The starting design was a 72-residue helical minibinder, modelled with its second and third helices lying against a NUDIX domain-containing protein from Streptosporangiaceae. All structures and binding outcomes described here came from computational prediction, and none was measured.

Target: MCGVTTPDGSKAVRTRRGARIVLLDQDDRILLIRHRDDGAIVVPGFPVRELFWVPPGGGLKEDEDFVQAARRELLEETGLTEVEWGPCLWTLDADVRWSGEPVHMHERYFLALMRGTPAITRAYLEPGEQQAIIDHRWWSLAELVAAETTETLRPVGLPELLADVLALGGVRQAGRVPFVRRSPRPGLAASRPVSGRAAGRRRRARAATA

Starting binder: MRTDAEFIEELLEVLRRAGASERDLRFMARFQERFREETDDEEFAEILRDYASTMDPDAAEDYLRVIRRLFR

A model of the two together, with the target as the first chain:
Amino acid sequence: MCGVTTPDGSKAVRTRRGARIVLLDQDDRILLIRHRDDGAIVVPGFPVRELFWVPPGGGLKEDEDFVQAARRELLEETGLTEVEWGPCLWTLDADVRWSGEPVHMHERYFLALMRGTPAITRAYLEPGEQQAIIDHRWWSLAELVAAETTETLRPVGLPELLADVLALGGVRQAGRVPFVRRSPRPGLAASRPVSGRAAGRRRRARAATA
Amino acid sequence: MRTDAEFIEELLEVLRRAGASERDLRFMARFQERFREETDDEEFAEILRDYASTMDPDAAEDYLRVIRRLFR
Repeated sequence: MCGVTTPDGSKAVRTRRGARIVLLDQDDRILLIRHRDDGAIVVPGFPVRELFWVPPGGGLKEDEDFVQAARRELLEETGLTEVEWGPCLWTLDADVRWSGEPVHMHERYFLALMRGTPAITRAYLEPGEQQAIIDHRWWSLAELVAAETTETLRPVGLPELLADVLALGGVRQAGRVPFVRRSPRPGLAASRPVSGRAAGRRRRARAATA
Repeated sequence: MRTDAEFIEELLEVLRRAGASERDLRFMARFQERFREETDDEEFAEILRDYASTMDPDAAEDYLRVIRRLFR
């Protein structure tokens, strides 16, 4: 974790980049892992929970791009290498406190479709991850909707996001999913928050046009 | 004059030649249509270029070639 100080002494907020996998089996169930929330990451306005469900994934390593990270994280958390990779479905941008430090979190969520029914394995997990990752489960959309009031699902609004992926025509809920955009827009326009707290603010200079 | 539907079908043919399953092609057809509806030409092209980064190099080049024709 690095803080960067500008020449005038002000401190730039660092960005932690991550990649996550929206892995679907042949019945369109999503794989989620159950994870302990140790309170290190605090999102203003969202309580810390002891346990939550989240798609497989994690932070980029120093020399990785997002796709490399997604492939590595999928292997580590499931043992899978042979999936049909799809596009980045969503991005998450949130200003958080990470162990007390201000951090901008930027995560990209990639579709992956299982081929066949290979077994999920956790043999490739790092030792620290073995203690934090408690379980995994395939969830149907209906199960996620039913569980939304009793379980902590991440990202917030996951059932709506998944419904959008699966149905594609009937469940467009503009503005209901905090921090998450359904269309990644790298390098074209300024990242504009869906809400006033969704992204670390940066005005983007418009690229010169031809 | 190429319609959006014809353009999307060309993109899907690249994926089909690269071995995409019928399930993946159906998903990708809807994804591409959704982004076409929600974005202008420049944004659409950028989203598709970003997606190309997930492909094997040969498929990515073919996909990008189709995208470049969007902005004649």

From helix 2, the binder's F27, M28 and F31 gathered around target P87, joined by Y51 from helix 3. Binder S21 hydrogen-bonded to target E84, with binder D24 nearby, while binder R23, R34 and E43 formed salt bridges with target D28, D164 and R185, respectively.

## Mutant 1: G19S

G19S made predicted binding far weaker. The binder's loop glycine had only grazed target E84, and the mutant could not be placed reliably. So slight a contact explains little, but the loop may have needed backbone angles that suit glycine.

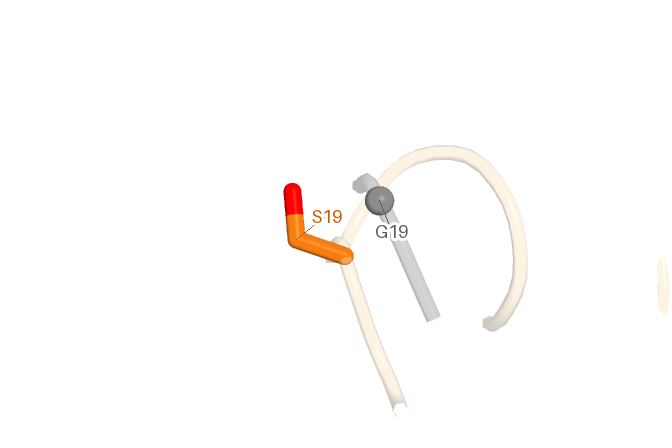
G19S laid onto the earlier pose, with old side chains gray, new ones orange and target residues blue, though none is close enough to appear here. The close-ups each come from a single predicted structure, whose polar contacts are dashed; the text follows the consensus of the predictions, so the two can differ.

## Mutant 2: S21H and E42F

Together, S21H and E42F ranked far worse, with no dependable pose. Binder S21 had held target E84 through both backbone and side chain, whereas E42 had no lasting contact. Losing the serine hydroxyl was a plausible cause, though neither edit was tested alone.

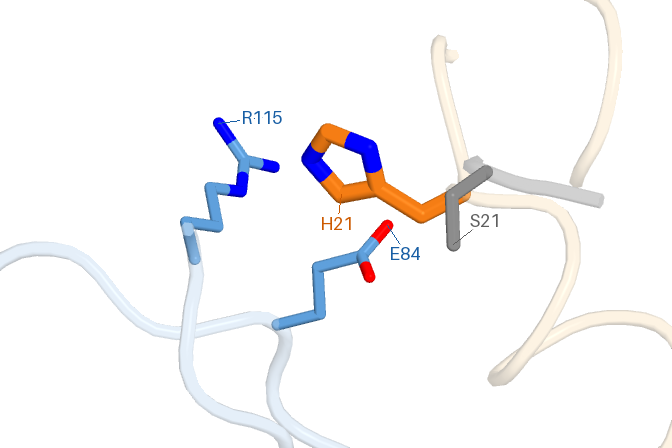
S21H laid onto the earlier pose, beside target E84 and R115.

## Mutant 3: R30E and S53D

Predicted affinity was much lower with R30E and S53D. Binder R30 had rested on target L168, and S53 had brushed target V67. The mutant's placement was uncertain, but extra negative charge may have suited this partly acidic site poorly.

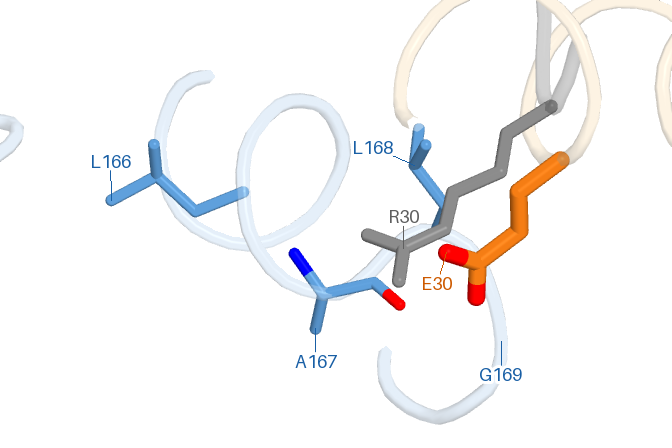
R30E laid onto the earlier pose, near target L166 through G169.

## Mutant 4: R34P

R34P was computed to be unfavorable. The arginine had paired with target D164 and leaned on L168; proline kept neither contact, and the binder sat differently. Lacking an amide hydrogen, proline probably also disturbed helix 2.

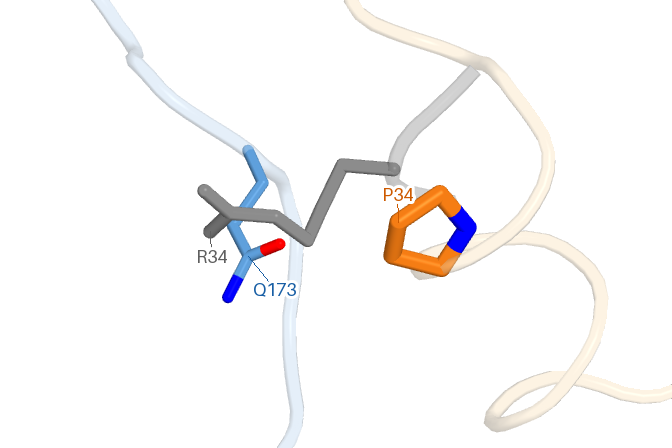
R34P near target Q173, with the old binder laid onto the new pose.

## Mutant 5: A20I and E46H

The combination of A20I and E46H was predicted to be very harmful, leaving no credible pose. Binder A20 had only skimmed target E84, and E46 had no steady partner, so lost contacts did not account for this. Isoleucine may have crowded the loop.

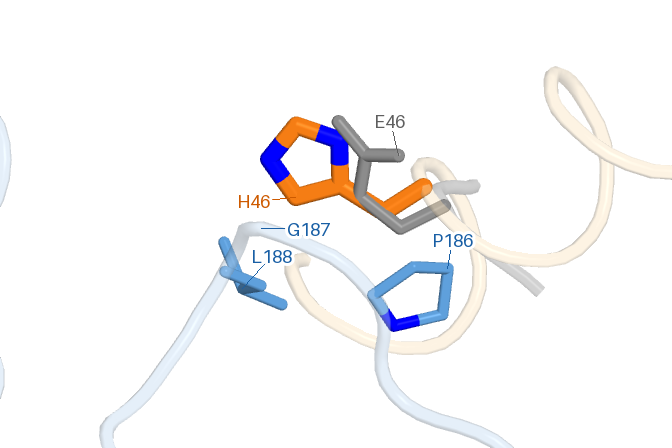
E46H laid onto the earlier pose, near target P186, G187 and L188.

## Mutant 6: E22D and Y51F

With E22D and Y51F, predicted binding was much weaker. Binder E22 had made no persistent contact, while Y51 had lain against target G86 and P87. The mutant gave no trustworthy pose; the missing hydroxyl or aspartate's lower helix propensity could have contributed.

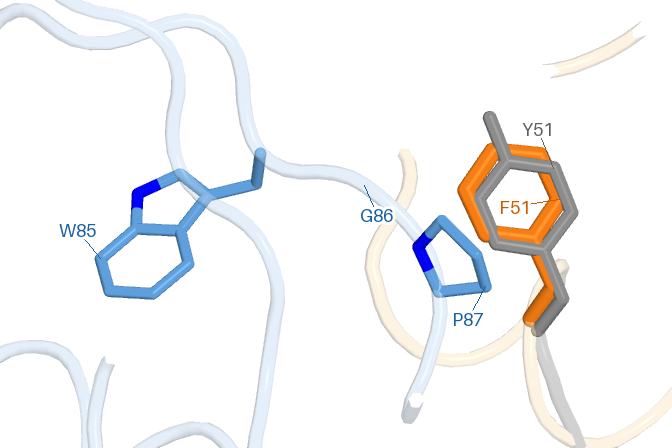
Y51F laid onto the earlier pose, beside target W85, G86 and P87.

## Mutant 7: R23M and M28Q

R23M with M28Q ranked far worse, so the start remained the best design so far. Binder R23 had engaged the target's D28 carboxylate, D25 backbone and L113, and binder M28 had covered target P87. No reliable pose emerged. Either edit could have hurt, since methionine cannot form arginine's salt bridge and glutamine is a polar partner for a proline ring.

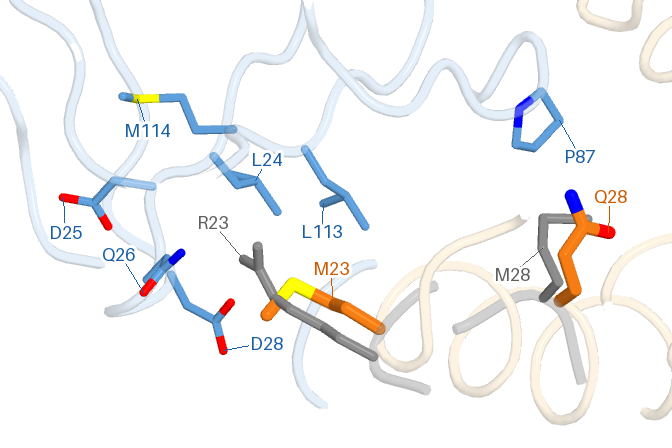
R23M and M28Q laid onto the earlier pose, with target D25, D28, P87 and L113.

## Mutant 8: F35K and D62A

Predicted affinity was much higher with F35K and D62A, and both were carried forward. Binder F35 had rested on target P184, whereas lysine only brushed target F179. Binder position 62 had no steady contact before or after. The binder shifted, and its R34 lost the salt bridge to target D164. These contacts did not explain the gain, and neither edit could be credited separately.

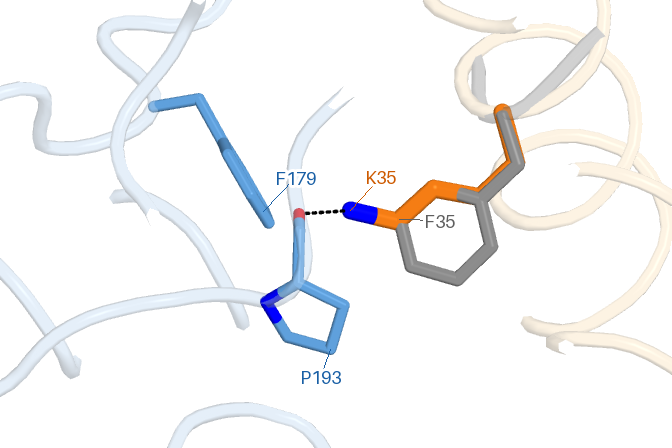
F35K near target F179 and P193, with the old binder laid onto the new pose.

## Mutant 9: T54N

T54N ranked worse than the new best design so far. The backbone hydrogen bond to target R71 survived, but the pose shifted and the side chain left target F110 for V67 and W85. Threonine's compact, methyl-bearing shape may have fitted this hydrophobic patch better.

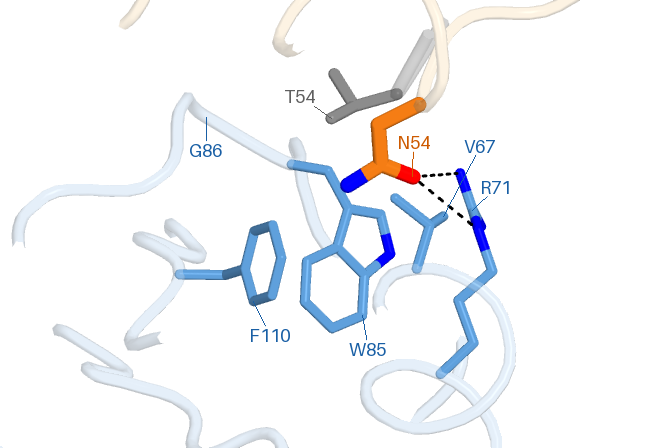
T54N among target V67, R71, W85 and F110.

## Mutant 10: D24Y

D24Y strengthened predicted binding and joined the best design so far. The aspartate had touched target E84 and L113, bringing two negative charges close together. Tyrosine kept both contacts, extended across target W85 and G86, and hydrogen-bonded to the W85 backbone. Relief of repulsion and broader packing probably outweighed the loss of binder F27's contact with target L111.

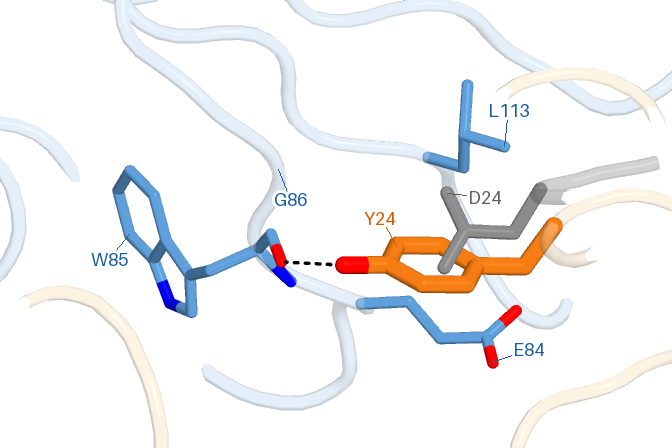
D24Y beside target E84, W85, G86 and L113.

## Mutant 11: Y24E

Y24E lowered predicted affinity. The ring's packing and hydrogen bond disappeared, and a carboxylate again faced target E84. As the pose shifted, binder F27 moved from target L24 and L113 to P87 and L111. With both acids ranking below tyrosine, this spot appeared to prefer an uncharged side chain that could cover the strand.

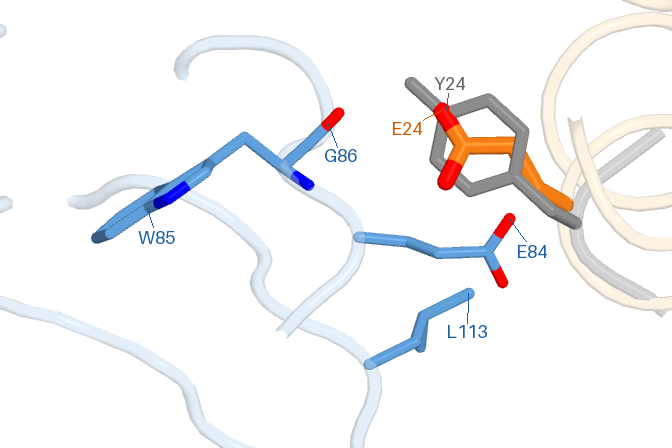
Y24E near target E84, W85, G86 and L113, with the old binder laid onto the new pose.

## Mutant 12: F31Q

The edit F31Q was predicted to be harmful. Phenylalanine had spanned target P87 and L168, while glutamine found no steady partner. The binder shifted, gaining some contacts but parting its F27 from target G169 and its Y51 from target G86. The new contacts apparently could not replace the ring's hydrophobic bridge.

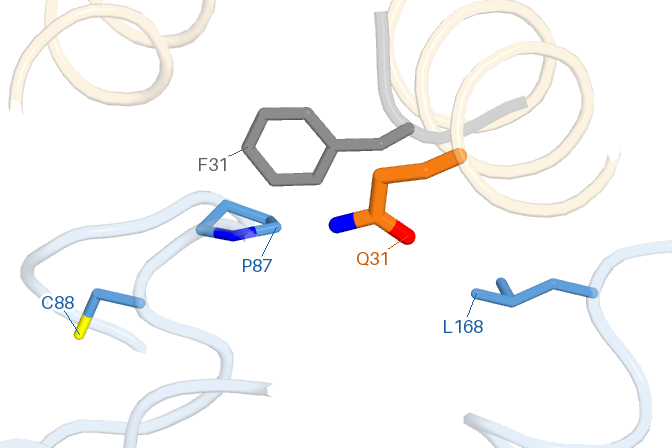
F31Q beside target P87, C88 and L168.

## Mutant 13: R30K and E43S

R30K and E43S left predicted affinity about the same and were not kept. Despite a shift in pose, lysine lay on target L168 as arginine had, suggesting that either aliphatic stem would serve. Binder E43 no longer had its starting salt bridge, and serine made no lasting contact either.

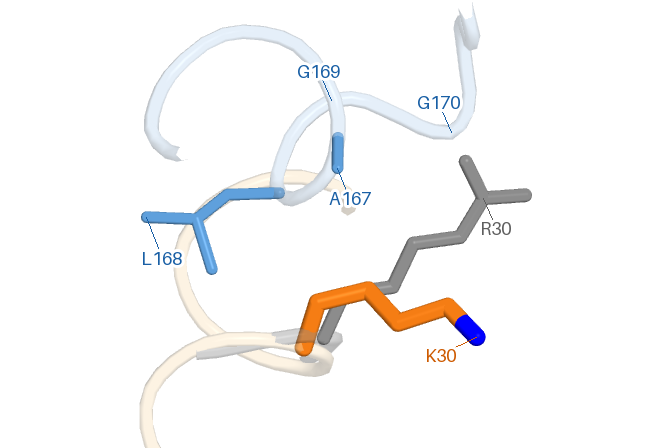
R30K near target A167 through G170.

## Mutant 14: E46S

On its own, E46S was predicted to be harmless, though it was not retained. Neither side chain engaged the target steadily, consistent with a tolerant position. The pose moved and binder F27 regained target L111, without evident benefit.

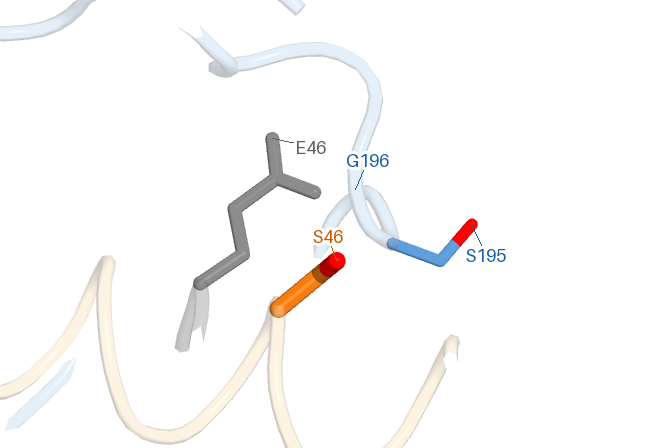
E46S near target S195 and G196.

## Mutant 15: R26W

R26W ranked about level with the best design so far and was left behind. Arginine had grazed target L168; tryptophan lay against target G169 and R172 and hydrogen-bonded to the G169 backbone. The accompanying shift brought binder R23 close to target R172, where repulsion may have offset the added contacts.

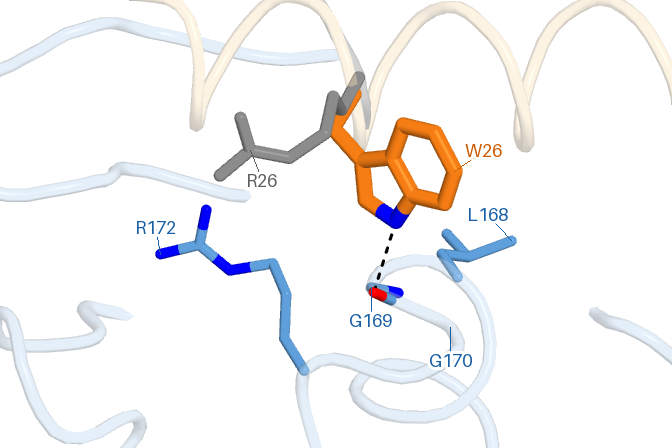
R26W beside target L168, G169, G170 and R172.

## Mutant 16: K35M

Predicted binding was essentially unchanged by K35M, so lysine stayed. It had no steady contact in the best design so far, whereas methionine reached target F179 in a shifted pose. Neither that packing nor the positive charge seemed important.

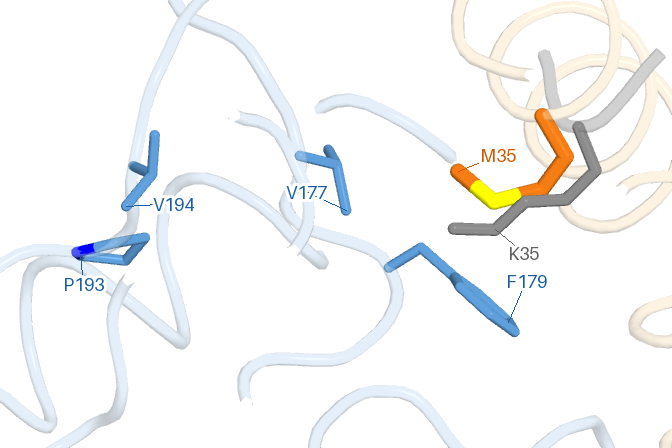
K35M near target V177, F179, P193 and V194.

## Mutant 17: E46Q and T54F

The pair E46Q and T54F was computed to be unfavorable. Binder position 46 still lacked a steady partner. F54 kept threonine's contacts with target R71 and F110 and added V67, A70 and W85. However, the binder shifted, its D50 lost a salt bridge to target R108, and its F27 left target L24. The ring may have been too bulky, although the two edits were not separated.

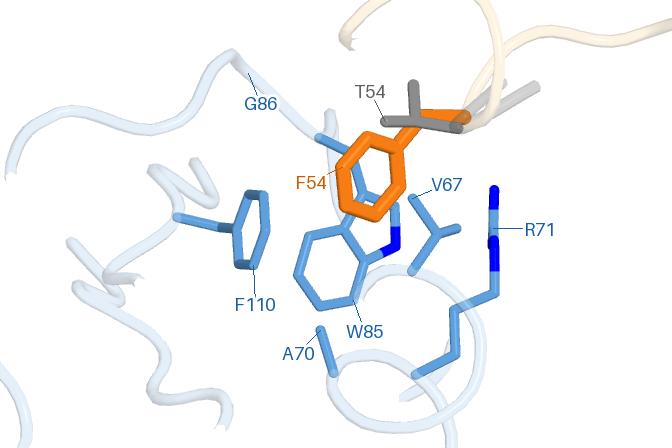
T54F among target V67, A70, R71, W85 and F110.

## The best design and what the target favors

Mutant 10, carrying D24Y, F35K and D62A, was the best overall. It ranked far better than the start and had a confidently predicted interface.

Final binder: MRTDAEFIEELLEVLRRAGASERYLRFMARFQERKREETDDEEFAEILRDYASTMDPDAAEAYLRVIRRLFR

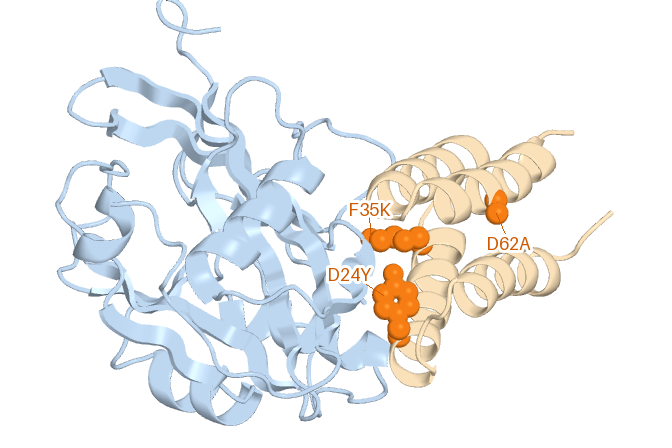
The final complex, with the target pale blue, the binder pale orange and side chains that differ from the start as orange spheres.

The predictions favored a hydrophobic center, with binder F27 against target L24, L113, V165, L168 and G169, and binder M28, F31 and Y51 around target P87. At binder position 24 they preferred tyrosine, which covered the target strand from E84 to G86 and bonded to its backbone. Polar contacts framed this center, linking binder S21 to target E84, binder R23 to target D25 and D28, and binder D50 to target R108. A compact threonine suited binder position 54, and either arginine or lysine served at 30. Binder K35 and A62 were favored as a pair, although methionine did as well at 35, and serine was tolerated at 43 and 46.

The predictions argued against an acid at binder position 24, glutamine at 31, proline within helix 2 and replacement of G19. Less certainly, because those edits came in pairs, they also discouraged larger side chains at 20, 21 and 54. Added contacts did not by themselves raise predicted affinity, so each edit was best judged by what it did to the whole interface.